# Editing a nanobody against an SsgA family regulator

We begin with a 126-residue nanobody, sitting with its CDR loops and part of its framework against an SsgA family sporulation and cell division regulator from Amycolatopsis. All the structures and binding outcomes we will discuss are computed predictions, with nothing measured.

Here is the target: MTTIEFTVHVLVETGQAAVNGRYDAAEPYAISFGFPGADWAISRDMLAEALRDGQAGIGDVRVTARGDLITVGLSSPDGCGWVVFRRDDLAELVSRTFDTVRPGTEGDALDWSAAAEVFPGVSFR

And here is the starting design: EVQLLESGGGLVQAGDSLRLSCAASGRISNIADIGWFRQAPGKEREFVAAINWDNGSTYYADSVKGRFTISRDNAKNTVYLQMNSLKPEDTAIYYCAAFDRYYTPLGSRGIQFDYWGQGTQVTVSS

Numbering runs sequentially along each chain, not by an antibody scheme. The binder's Asp33, Phe47, Ala50, Tyr59 and Phe113 gather around target Trp112, while its Ala32, Asp33 and Phe99 meet target Tyr29. CDR3 also reaches target Ser43, Met46 and Glu49. We compare each step with the current lead, which at first is this design.

## p.Asp33Gly

With p.Asp33Gly in CDR1, the design ranks far lower. The aspartate hydrogen-bonds to target Tyr29 and rests against Trp112, whereas the glycine variant cannot be placed reliably. Removing the side chain probably costs an anchor and may loosen the loop.

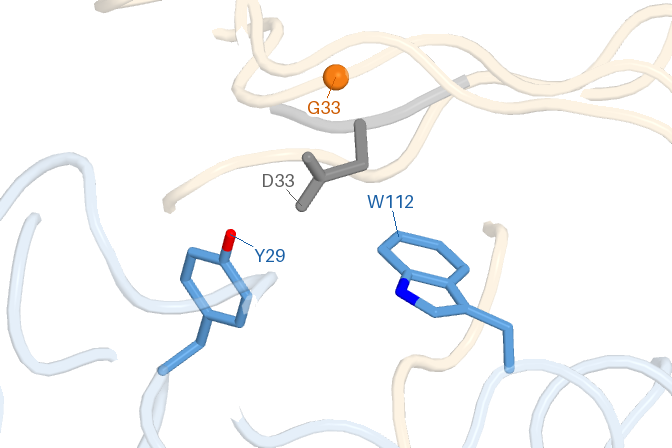
Here is p.Asp33Gly, with the old side chain gray, the new residue orange, and target Tyr29 and Trp112 blue. Each close-up shows one of several predicted models, with close polar atoms joined by dashes; the text counts only contacts that most of the models share.

## p.Asn30Asp

The CDR1 edit p.Asn30Asp leaves the ranking about level, and we set it aside. Asparagine only grazes target Ile58, and aspartate finds no lasting partner, suggesting a peripheral position.

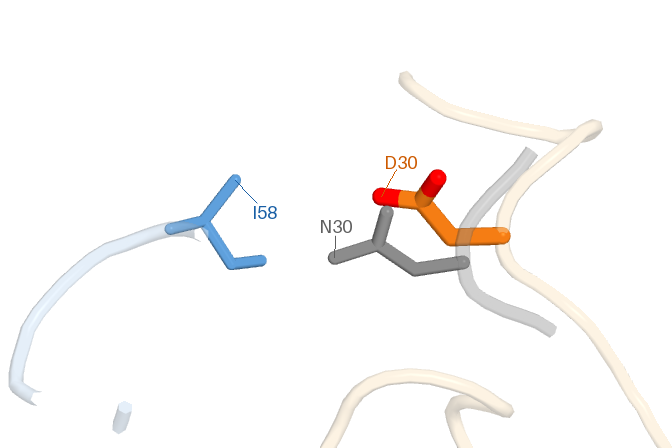
We see p.Asn30Asp beside target Ile58.

## p.Ser57Thr/p.Tyr59Thr

In CDR2, p.Ser57Thr/p.Tyr59Thr ranks lower. Binder Ser57 has no consistent contact, but Tyr59 lies against target Gly107, Asp108 and Trp112. The variant's placement is uncertain. Losing the ring is the likelier cause, though we cannot separate the edits.

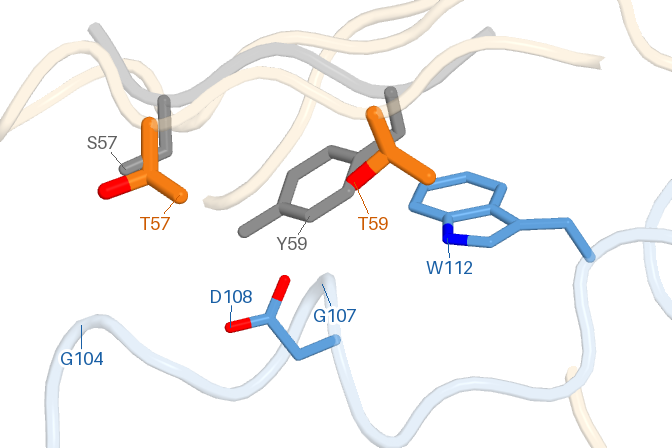
This is p.Ser57Thr/p.Tyr59Thr with target Gly107, Asp108 and Trp112.

## p.Tyr59Phe/p.Tyr102Leu

The design ranks lower with p.Tyr59Phe/p.Tyr102Leu. Binder position 59 keeps its ring but loses its hydroxyl. In CDR3, Tyr102 contacts target Met46 and gives Glu49 a hydrogen bond that leucine's side chain cannot supply. No dependable pose emerges, and either loss could matter.

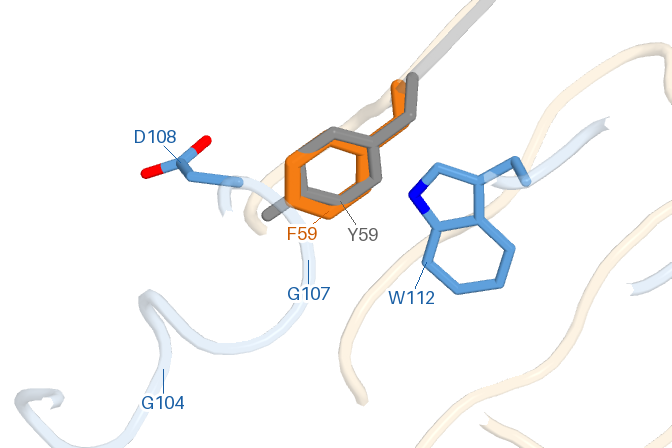
Target Gly107, Asp108 and Trp112 appear with p.Tyr59Phe.

## p.Ser108Tyr/p.Arg109His

Next, p.Ser108Tyr/p.Arg109His ranks about the same, and the current lead stays. Neither CDR3 position engages the target steadily before or after, which may explain the tolerance.

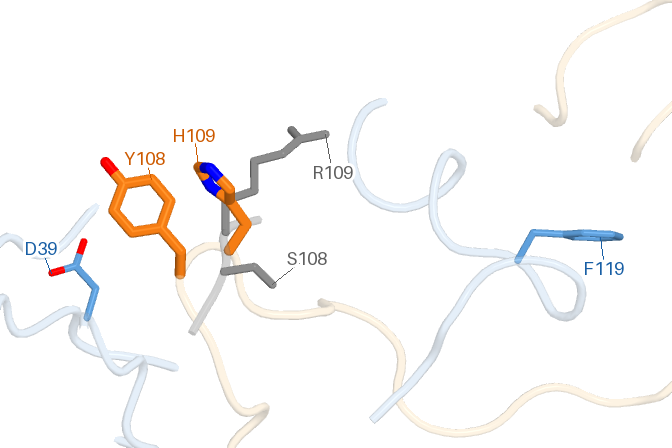
Here is p.Ser108Tyr/p.Arg109His with target Asp39 and Phe119.

## p.Ala32Phe/p.Tyr59His

The pair p.Ala32Phe/p.Tyr59His ranks far lower. Binder Ala32 sits against target Tyr29, where phenylalanine might crowd, and the smaller, more polar histidine may cover target Trp112 poorly. Without a trustworthy pose, both explanations remain guesses.

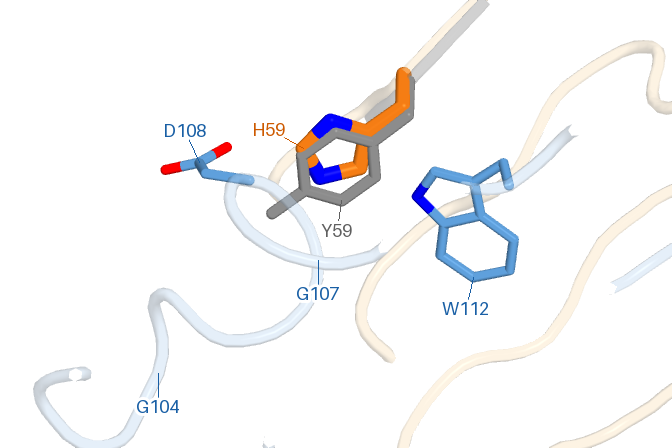
We see p.Tyr59His with target Gly107, Asp108 and Trp112.

## p.Pro105Tyr

With p.Pro105Tyr in CDR3, the design ranks higher and becomes the current lead. Proline only brushes Trp40 and Ala41 on a target strand. Tyrosine lies against Ala41 and forms a backbone-to-backbone hydrogen bond with it, while binder Thr104 gains contact with Trp40. Proline lacks an amide hydrogen and restricts the backbone, so replacing it plausibly lets the loop pair with the strand.

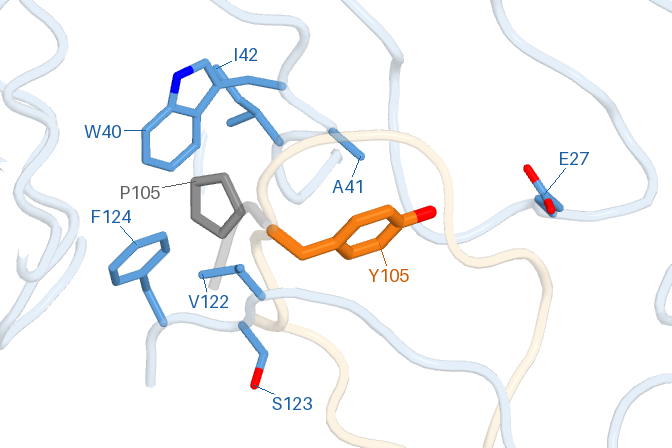
This is p.Pro105Tyr beside target Trp40, Ala41 and Ile42.

## p.Phe99Tyr/p.Arg101Phe

Still in CDR3, p.Phe99Tyr/p.Arg101Phe ranks lower. Either ring at 99 meets target Tyr29. Phe101 keeps the backbone hydrogen bond to target Ser43 and touches Tyr29 and Asp45, but arginine's salt bridge to Asp45 disappears. Binder Thr104 also loses its bond to Ser43. These polar losses may be responsible, though neither edit is isolated.

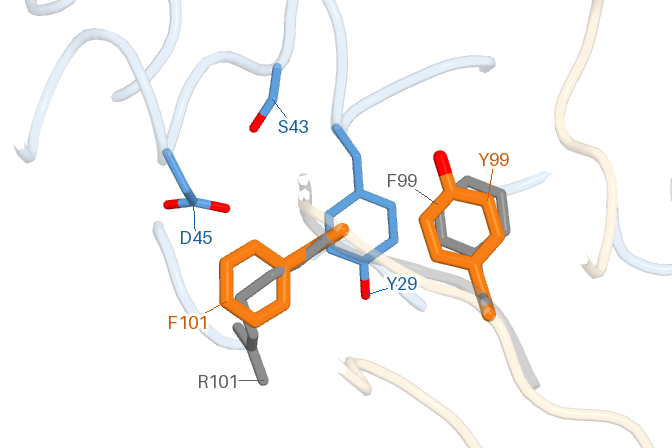
Target Tyr29, Ser43 and Asp45 accompany p.Phe99Tyr/p.Arg101Phe.

## p.Leu106Arg

The ranking hardly moves with p.Leu106Arg, so leucine stays. This CDR3 residue contacts target Trp40 and Phe124, while arginine meets Ala38 and Trp40 and forms a salt bridge with Asp78. The charge pair may simply offset lost hydrophobic contact.

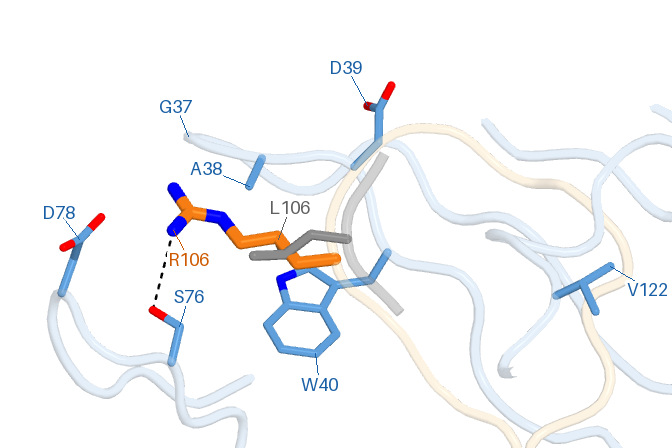
Here is p.Leu106Arg with target Ala38, Trp40 and Asp78.

## p.Tyr105His

The edit p.Tyr105His ranks about level, and we keep tyrosine. Histidine preserves both the contact and the backbone hydrogen bond with target Ala41. That supports the idea that backbone pairing matters more here than the particular ring.

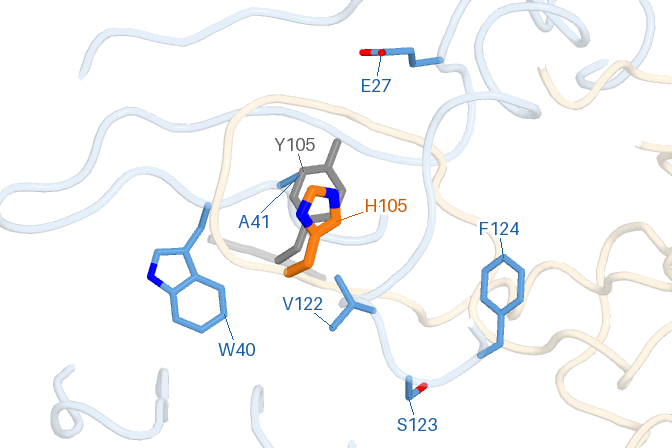
We see p.Tyr105His beside target Trp40 and Ala41.

## p.Thr104Ser

At the neighboring position, p.Thr104Ser ranks higher and joins the current lead. Serine retains contact with target Ile42 and Val61 and the hydrogen bond to Ser43's backbone, giving up threonine's Trp40 contact and backbone bond with Phe124. Elsewhere, binder Tyr59 gains a hydrogen bond to target Asp108. Perhaps removing a methyl group lets the whole interface settle.

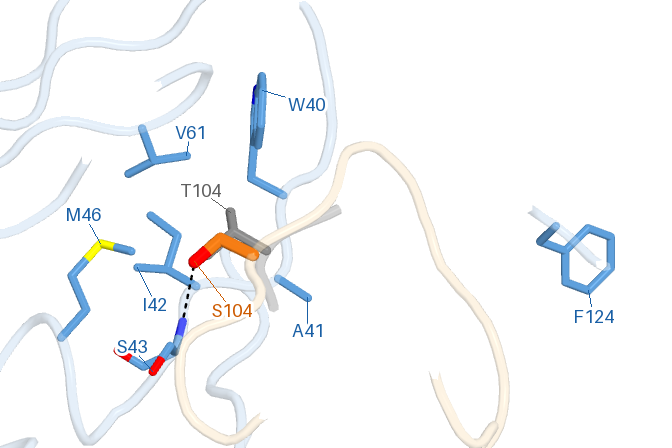
This is p.Thr104Ser with target Trp40, Ile42, Ser43 and Val61.

## p.Tyr59Leu

Back in CDR2, p.Tyr59Leu ranks lower. Leucine still reaches target Trp112 but loses Gly107 and Asp108, hydrogen bond included. Binder Asp33 also ends up near the like-charged target Glu106. Hydrophobic bulk alone seems a poor substitute for tyrosine's ring and hydroxyl.

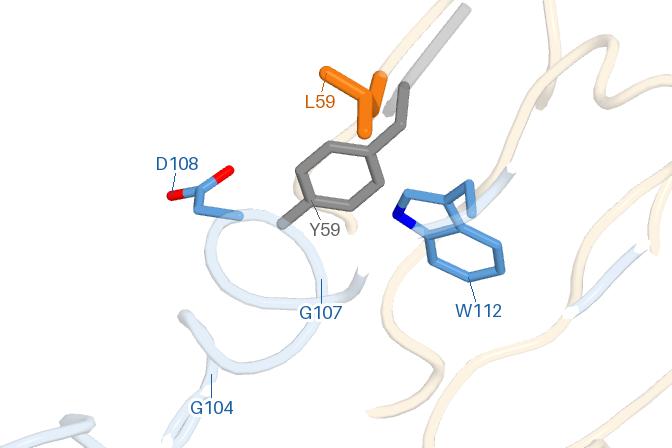
Target Gly107, Asp108 and Trp112 appear with p.Tyr59Leu.

## p.Ser104Arg

With p.Ser104Arg, the design ranks far lower. Arginine keeps target Ile42 but loses Val61 and the Ser43 hydrogen bond. The binder moves, and its Arg101 and Tyr105 no longer rest against target Asp45 and Ala41, respectively. A long, charged side chain apparently does not fit this partly hydrophobic spot.

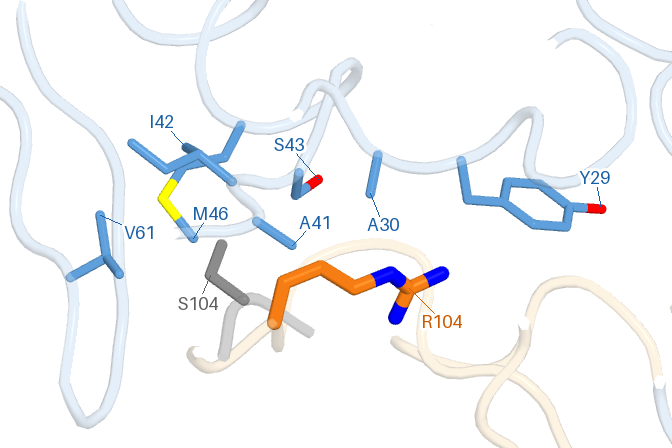
Here is p.Ser104Arg with target Ile42, Ser43 and Val61.

## p.Asn52Ser/p.Arg101Asn

Together, p.Asn52Ser/p.Arg101Asn rank far lower. In CDR2, Asn52 skims target Tyr29, Gly104 and Glu106, while serine has no steady partner. Asn101 keeps the backbone bond to target Ser43 and hydrogen-bonds to Asp45, which arginine lies against. Yet the binder repositions, and its Ile111 loses a backbone bond to target Glu27. Shorter side chains may seat differently, but we cannot blame either alone.

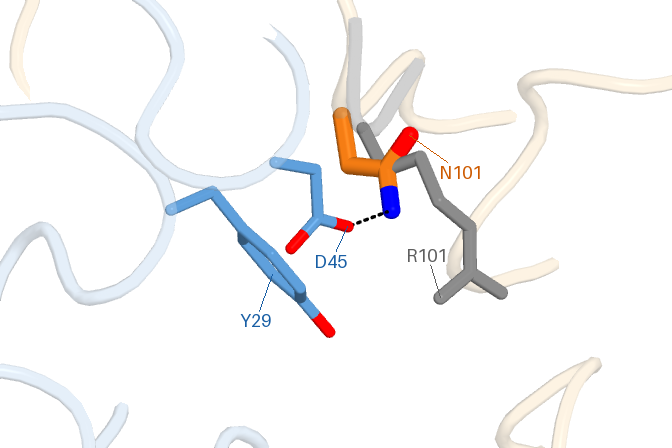
We see p.Arg101Asn with target Tyr29 and Asp45.

## p.Phe99Met/p.Tyr103Arg

The CDR3 pair p.Phe99Met/p.Tyr103Arg ranks higher, and both edits enter the current lead. Methionine keeps target Tyr29 and adds Leu110, perhaps because a flexible chain fits between them. Position 103 only grazes target Ser43 either way, and binder Ile111 loses its backbone bond to Glu27. Arginine could also suit this acidic target, so the credit stays with the pair.

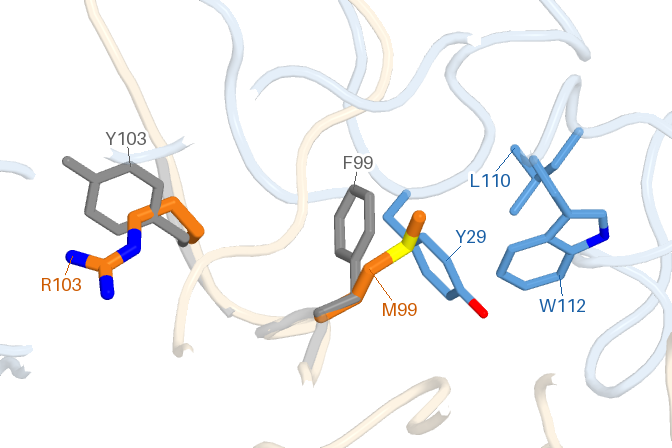
This is p.Phe99Met/p.Tyr103Arg with target Tyr29, Leu110 and Trp112.

## p.Tyr102Phe/p.Ile111Trp

The ranking is essentially unchanged by p.Tyr102Phe/p.Ile111Trp, and neither CDR3 edit is kept. Both rings at 102 meet target Asp45 and Met46. Tryptophan retains target Leu110 and Ala115 and trades Ala114 for Glu27, while binder Gly110 loses its backbone bond to Glu27. The exchanges appear to balance.

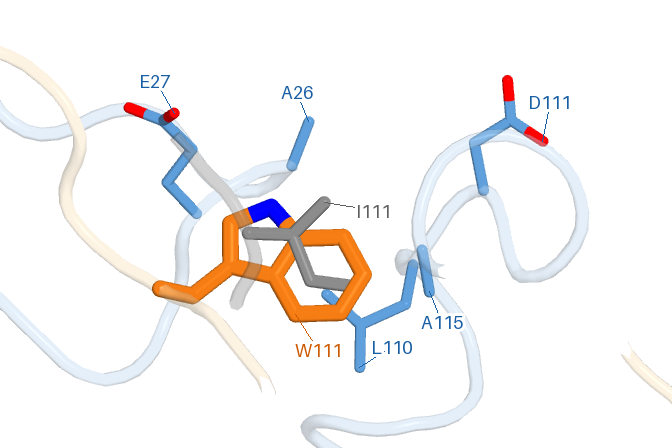
With the old binder laid onto the new pose, p.Ile111Trp appears beside target Glu27, Leu110 and Ala115.

## p.Ile111Trp

Alone, p.Ile111Trp ranks about the same, so isoleucine stays. Tryptophan makes the same trade. Binder Gly107 gains a backbone bond with target Ala41, but Arg101 loses target Tyr29 and Phe113 loses Ala115. Extra bulk brings no evident benefit, and comparison with the previous step suggests that Tyr102's hydroxyl is dispensable here.

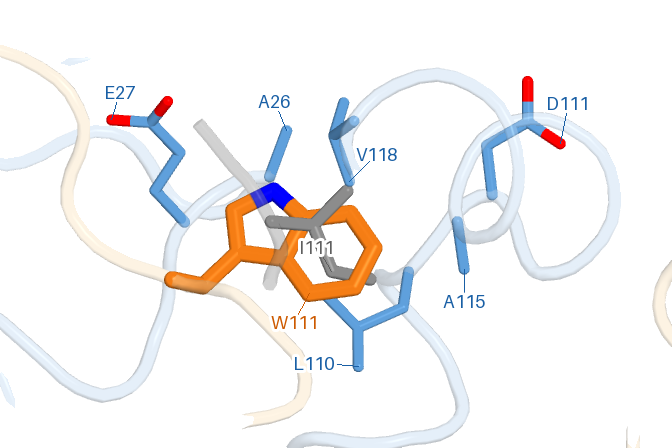
Target Glu27, Leu110, Ala115 and Val118 accompany p.Ile111Trp, with the old binder overlaid on the new pose.

## The resulting design

The best design overall carries p.Phe99Met/p.Tyr103Arg/p.Thr104Ser/p.Pro105Tyr. It ranks far higher than the start, and its interface is predicted with confidence.

Here is its sequence: EVQLLESGGGLVQAGDSLRLSCAASGRISNIADIGWFRQAPGKEREFVAAINWDNGSTYYADSVKGRFTISRDNAKNTVYLQMNSLKPEDTAIYYCAAMDRYRSYLGSRGIQFDYWGQGTQVTVSS

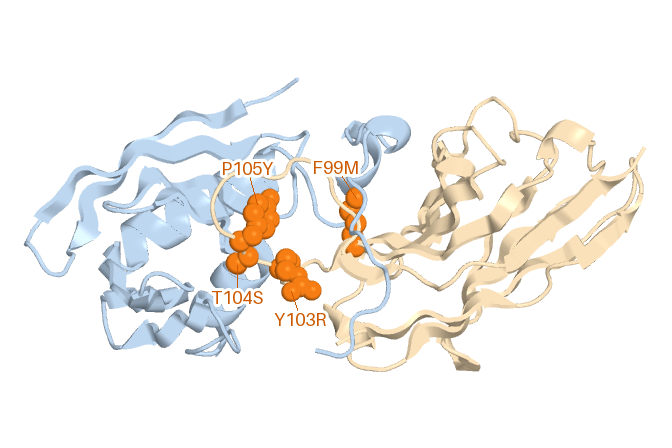
The whole complex shows the target in pale blue, the binder in pale orange, and the changed side chains as orange spheres.

So what does this target want? Around its Trp112 and Tyr29, the predictions favor a largely hydrophobic binder surface, including Phe47, Ala50 and Phe113, with hydrogen bonds from Asp33 and Tyr59. Every variant replacing Tyr59 ranks lower, although only leucine is tested alone. Met99 is favored in company with Arg103.

Along the target strand from Trp40 to Ser43, they favor a small hydroxyl-bearing residue at binder position 104 and a backbone free to pair at 105. Nearby, binder Arg101 suits target Asp45, and an aromatic ring at 102 suits Met46.

Binder positions 30, 106, 108, 109 and 111 tolerate the replacements tried without gaining from them. For predicted binding, avoid glycine at 33, losing tyrosine at 59, a long charged side chain at 104 and proline at 105, and be wary of enlarging Ala32 or replacing Arg101.